# Recognition of a lytic transglycosylase by a helical minibinder

The target was a catalytic lytic transglycosylase from Pelobacter propionicus, or possibly one domain of it. Enzymes of this family cleave bacterial cell-wall peptidoglycan.

Target sequence: MPHTPMRRLIPIILSLILSPNAGWGFCFEEAGQTYGISPEILYNIASVESGFNPYAVNKNKNGSYDYGLMQINSIWAKKLGTERWKALSDPCTNVMTGAWILSQCISSYGYTWRGIGCYNSRTPELNKIYARKIFASIVKHRKLATQTSLIASAKKPEELSEQGQITPWEEIISHDDSK

Starting sequence of the 76-residue minibinder: MDKIVDVMQIVAETLDLPEDETFDINEKVLERIDESGKFDSEIVLKIFKEVLSESGVDFKEEVEEIKEIIKEIFGE

This is the structural model for those sequences.
Amino acid sequence: MPHTPMRRLIPIILSLILSPNAGWGFCFEEAGQTYGISPEILYNIASVESGFNPYAVNKNKNGSYDYGLMQINSIWAKKLGTERWKALSDPCTNVMTGAWILSQCISSYGYTWRGIGCYNSRTPELNKIYARKIFASIVKHRKLATQTSLIASAKKPEELSEQGQITPWEEIISHDDSK
Amino acid sequence: MDKIVDVMQIVAETLDLPEDETFDINEKVLERIDESGKFDSEIVLKIFKEVLSESGVDFKEEVEEIKEIIKEIFGE
């Protein structure tokens, strides 16, 4: 067995920093800027929480429920007030609210995986399980984005692409989901 | 945080680290960066080297590669 691990080649993953999935349609970018939180973190929380379904509803055993893209728990309804709670049906408002909730966690635990895990639980073991899920979701989506970018550039790899748009991310994913 | 996850993913690939070990190292690195209150390439490199060493990960042959990765992610 040739155990030659290496590929000293450093993957050119830097293009993933400009992920074409960032922010459009659901306000991940805006929410991230507002609260100093990575839009990628917010995106992957939405992925794990609702699979990007802005109408997701999950009932909890204690009688509360989680609502929308970021699965905002109904215990927040009292603090938000009736008008803000009703507005969570709008995906952008839901993401903005989820980012605000996460910012409280980050204030308590720092901008760390413990801070991210606090979105789900402050219990240490459950916190870490959740943080690992968000981390794994990030890894997964970055791999998918790399494959998409490689496929797009493989059509005409030598130039900057004669279409001038190697990644038409805004046209592909910028459909309005705010309905 | 995005830059630290970027660095960690490339470092994990360079060092052939499994994902759960990659997460554990990333967790420790972020805790120390948060405690330091600083976020520049030299501090990040220092903390990565400390955590990798404490985790029993041998990176001596890759240290210059890791240094270049961090510099590039932080703006060359």

The site combined helices and loops, with the target's aromatic Y111, W113 and F135 lying near its basic K128, R132 and R142. Each variant was made from, and compared with, the best design so far, called the incumbent. All structures and changes in binding described here were predicted by computation, and none was measured.

## 1. E13Y and S53T

Binder E13, in helix 1, and S53, in helix 3, had no lasting contact with the target. Given E13Y and S53T, the binder was predicted to bind far worse.

No reliable bound arrangement emerged, and the starting design remained the incumbent. The contacts did not explain the loss.

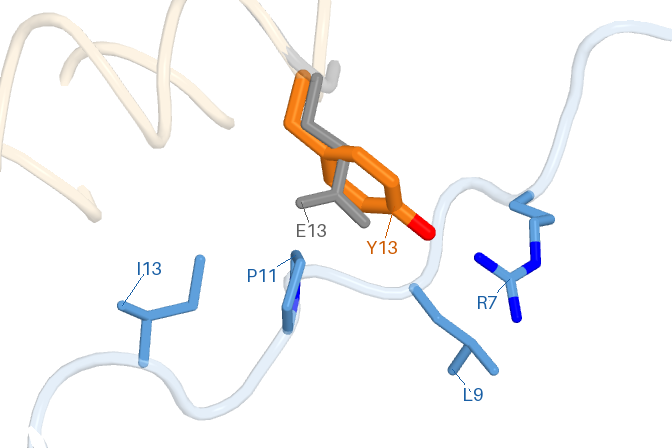
E13Y is overlaid on the earlier pose near target R7, L9, P11 and I13, with the old side chain gray, the new one orange and target residues blue. In every panel, a dashed line is a polar contact in that particular model; the description keeps to bonds found in a majority of the models.

## 2. D6K and D34H

Binder D6, in helix 1, formed a salt bridge with target R142, while D34, in helix 2, rested against target T112. For predicted binding, D6K with D34H was beneficial, and this variant became the incumbent.

K6 made no steady contact, but H34 lay against target Y109, G110 and T112. The binder shifted, bringing its I4 onto target Y111 and its V5 onto target S38 as its M1 lost several partners. The histidine ring may have covered the loop better than aspartate, although neither change was tested alone.

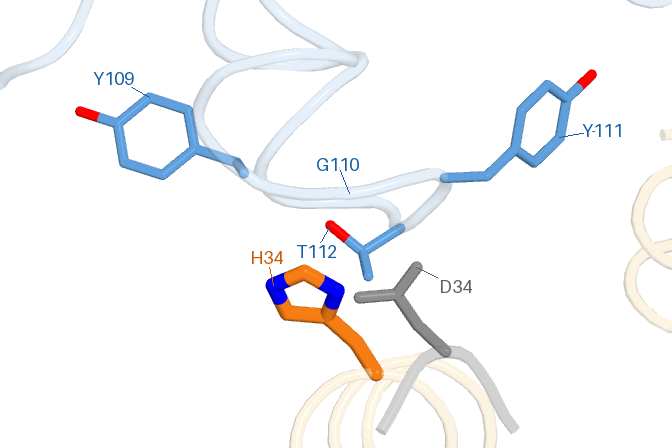
D34H is shown with target Y109, G110, Y111 and T112.

## 3. D20E and F23K

In binder helix 2, D20 paired with target R132, and F23 nestled among target W113, A131, R132 and F135. D20E with F23K was likely a large setback, and neither was kept.

The variant could not be placed with confidence. Since D20E preserved the charge, the likelier cause was F23K, which put a cation into a largely hydrophobic patch bordered by basic residues.

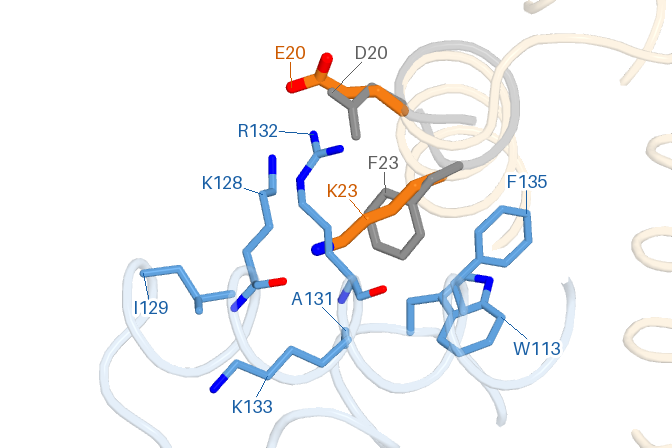
F23K and D20E are overlaid on the earlier pose near target W113, K128, R132 and F135.

## 4. D20G and E31Y

Binder D20 and E31, both in helix 2, formed salt bridges with target R132 and R114, respectively. With D20G and E31Y, the modelled grip was looser than before, so the incumbent stood.

G20 only grazed target R132, and Y31 only grazed target T112. The lost charge pairs probably outweighed a new hydrogen bond from binder Q9 to target E40, and glycine may also have weakened the helix.

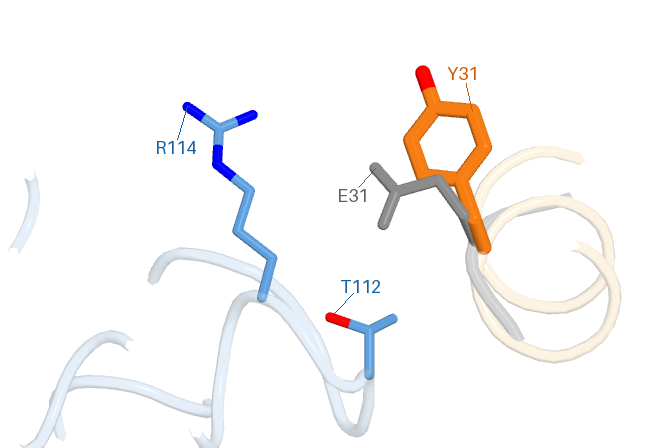
E31Y is shown with target T112 and R114.

## 5. Q9L and E19L

Binder Q9, in helix 1, brushed target E40 and R142, while E19, in helix 2, lay on target F135 and A136. Given Q9L and E19L, the binder was expected to bind about as before, and the changes were dropped.

L9 met target I138 and R142, and L19 extended its reach to target V139. The added hydrophobic contact brought no evident benefit, perhaps because it lay at the rim of the interface.

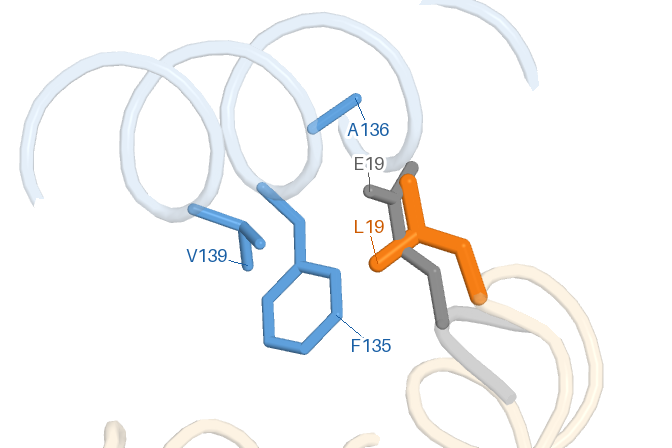
E19L is shown with target F135, A136 and V139.

## 6. D24E and L30F

Along binder helix 2, D24 formed a salt bridge with target R132, and L30 leaned on target T112. For computed binding, D24E with L30F was neutral, leaving the incumbent in place.

E24 kept the bridge, suggesting that either acid could serve. F30 merely skimmed target Y111, T112 and W113, so its larger ring apparently found no snug seat.

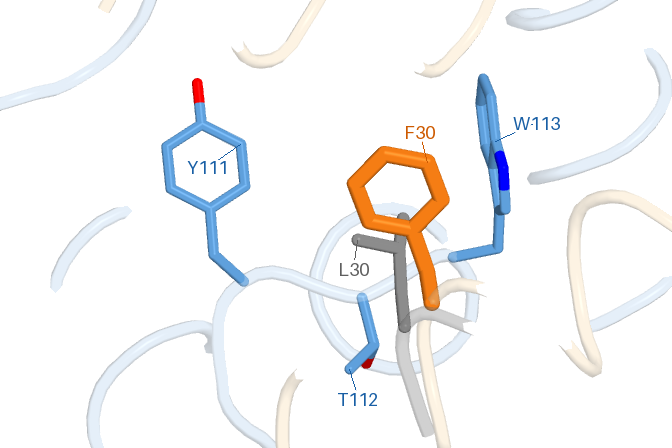
L30F is shown with target Y111, T112 and W113.

## 7. E19D and L30F

Binder E19 touched target F135 and A136, and binder L30 touched target T112. E19D with L30F was likely a wash and was not adopted.

The shorter D19 lost steady contact, and F30 again made only glancing contact. Together with variant 5, this suggested that packing at binder position 19 contributed little.

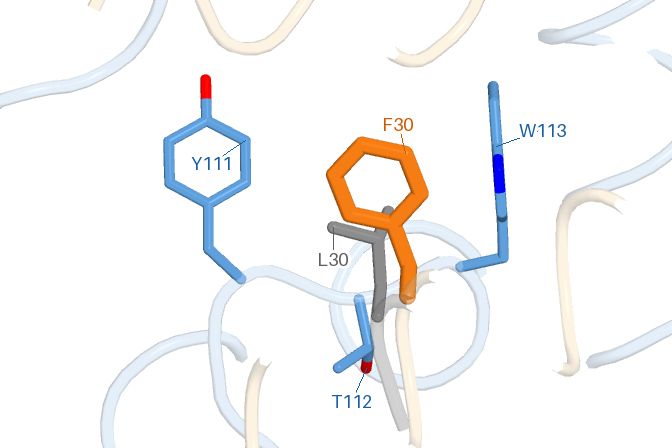
L30F appears beside target Y111, T112 and W113.

## 8. M8E and L30I

Binder M8, in helix 1, sat against target Y111, W113 and I116, while L30 still rested on target T112. With M8E and L30I, the predicted grip was tighter than before, and both changes entered the incumbent.

The pose shifted. E8 lay on target F135 and formed a salt bridge with target R142, I30 reached target W113 as well as T112, and binder D2 gained hydrogen bonds to target Y111 and the backbone of target S38. The new charge pair, the fit of the β-branched isoleucine or the repositioning could each have contributed.

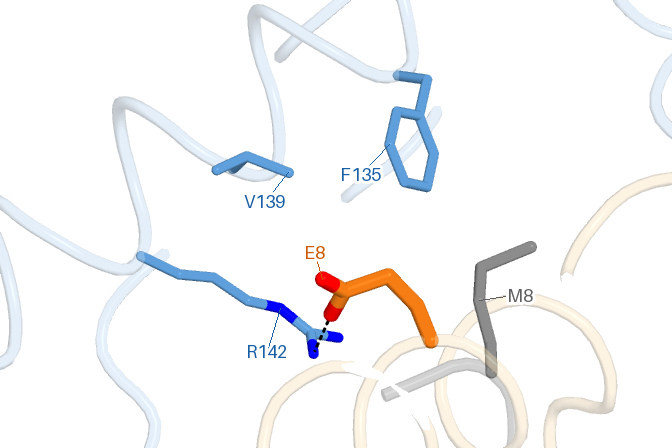
M8E is shown near target F135, V139 and R142, with the old binder overlaid on the new pose.

## 9. M1E and F23M

Binder M1, in the terminal loop, had no steady partner by now, whereas F23 still met target W113, A131, R132 and F135. Given M1E and F23M, the binder was predicted to bind far worse, and the incumbent stayed.

No dependable pose was found. Flexible methionine probably could not replace a flat ring between aromatic neighbours, although an effect of M1E was not excluded.

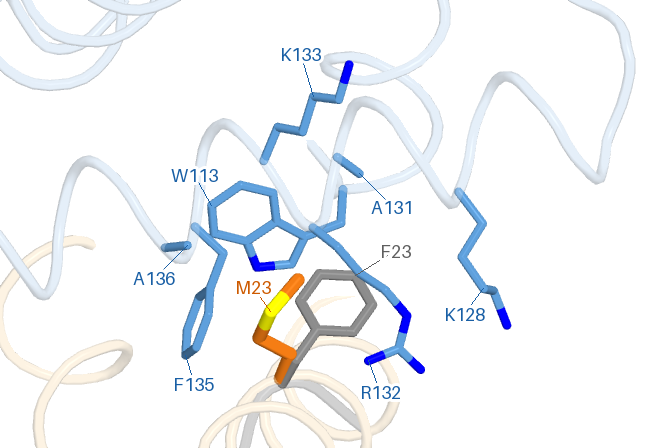
F23M is overlaid on the earlier pose near target W113, A131, R132 and F135.

## 10. E8H and E27Q

Binder E8 touched target F135 and paired with target R142. In helix 2, binder E27 touched target W113 and paired with target K128. For modelled binding, E8H with E27Q was detrimental, and both were discarded.

In a shifted pose, H8 met target F135 and I138 and Q27 stayed on target W113, but neither kept its salt bridge. Removing acids beside a basic surface plausibly cost more than was recovered elsewhere, including a new bridge from binder D24 to target K128.

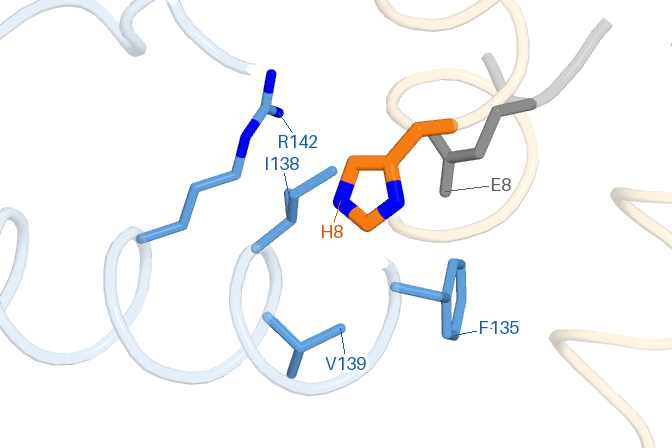
E8H is shown with target F135, I138, V139 and R142.

## 11. E8M and N26S

Binder E8, still paired with target R142, shared target F135 with N26 of binder helix 2. E8M with N26S was likely an improvement, and this variant became the incumbent.

The restored M8 gave up the salt bridge but lay against target W113, F135 and I138. S26 hydrogen-bonded to target W113, and binder T22 settled onto target F135. An acid at position 8 thus seemed dispensable, with hydrophobic packing, the small serine or both more than compensating.

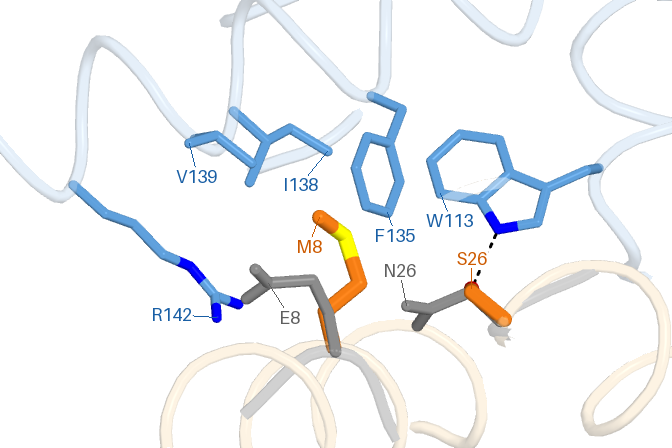
E8M and N26S are shown with target W113, F135, I138 and R142.

## 12. F23V and S26T

Binder F23 was surrounded by target W113, K128, A131, R132 and F135, and S26 held its hydrogen bond to target W113. With F23V and S26T, the computed grip was far looser than before, and neither was retained.

The complex could not be modelled with confidence. Valine was probably too short to fill the space left by the ring, and both β-branched replacements may have strained the helix.

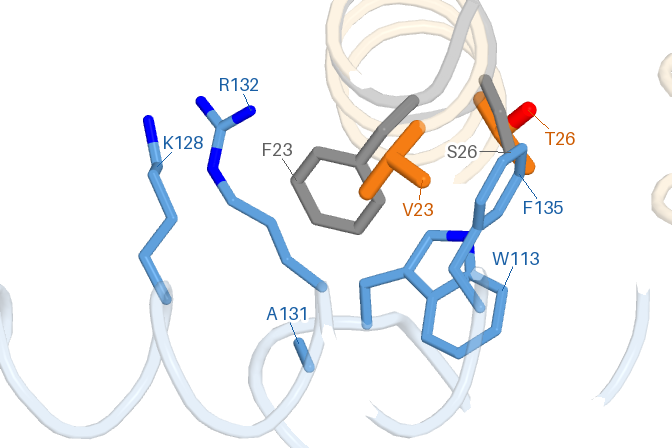
F23V and S26T are overlaid on the earlier pose near target W113, A131, R132 and F135.

## 13. D2H and F23L

Binder D2, in the terminal loop, touched target S38 and hydrogen-bonded to target Y111, while F23 occupied its patch by target W113 and F135. Given D2H and F23L, the binder was expected to bind far worse, so the incumbent held.

No trustworthy pose resulted. Even leucine seemed a poor substitute for the aromatic ring, though disturbing the loop's hydrogen bond may have added to the loss.

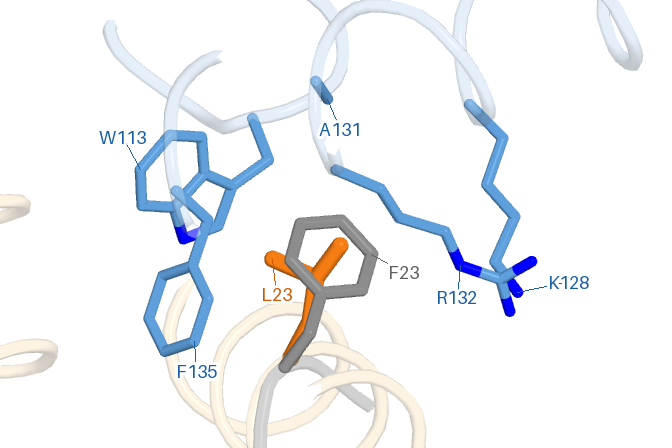
F23L is shown with target W113, K128, A131, R132 and F135.

## 14. E19D and F23T

Binder E19 lay on target F135 and A136, adjoining the patch filled by binder F23. For predicted binding, E19D with F23T was severely detrimental, and the pair was dropped.

The binder's placement became uncertain. Because E19D had been tolerated in variant 7, the small, polar threonine was the likelier cause.

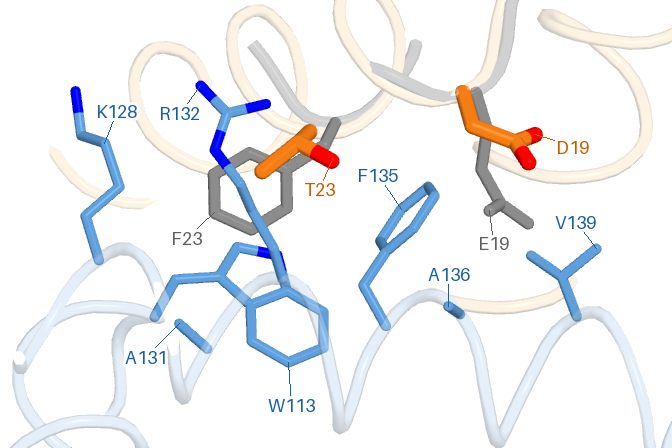
F23T and E19D are overlaid on the earlier pose near target W113, R132, F135 and A136.

## 15. S26R and E31D

Binder S26 hydrogen-bonded to target W113, while E31 only brushed target T112. S26R with E31D was likely a major setback, and the incumbent was unchanged.

No convincing complex was obtained. Arginine may have crowded the target's aromatic residues and brought unwelcome positive charge, although its effect was not separated from that of E31D.

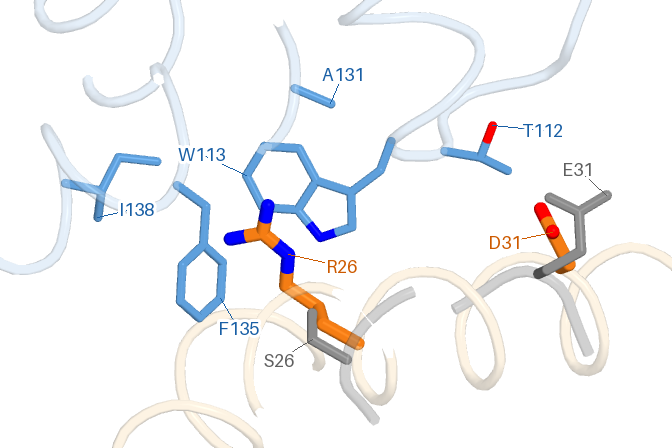
S26R and E31D are overlaid on the earlier pose near target T112, W113, F135 and I138.

## The final design and the target's preferences

Variant 11 was the best overall and was predicted to bind far better than the starting design. It carried D6K, N26S, L30I and D34H, with position 8 returned to methionine.

Final sequence: MDKIVKVMQIVAETLDLPEDETFDISEKVIERIHESGKFDSEIVLKIFKEVLSESGVDFKEEVEEIKEIIKEIFGE

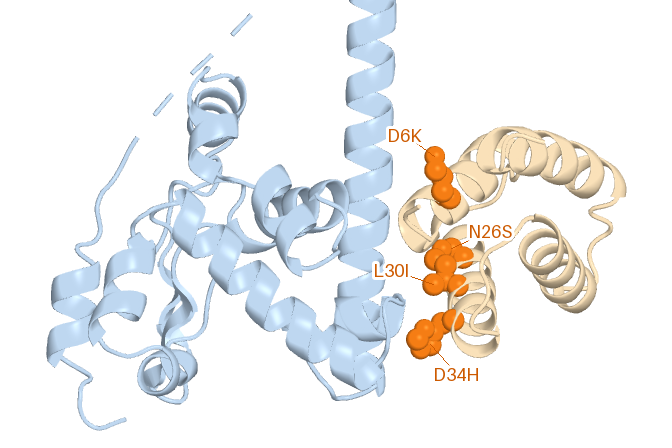
The whole final complex is shown with the target pale blue, the binder pale orange and side chains that differ from the start as orange spheres.

Above all, the predictions favored phenylalanine at binder position 23, against target W113 and F135. Every variant that replaced it fared far worse, though each also carried another change. Around it they favored hydrophobic side chains at binder positions 4, 8 and 30, a small hydrogen-bonding residue at 26, and histidine at 34 against the target loop. Acids completed the interface: binder D20 and D24 faced target R132, binder E27 faced target K128, and binder D2 hydrogen-bonded to target Y111.

Extra hydrophobicity at binder positions 9 and 19, or a larger ring at 30, brought no predicted gain. The changes to avoid, on this computed evidence, were trading the ring at 23 for an aliphatic or polar side chain, placing a bulky cation at 26, and stripping the helix 2 acids that faced the target's basic rim.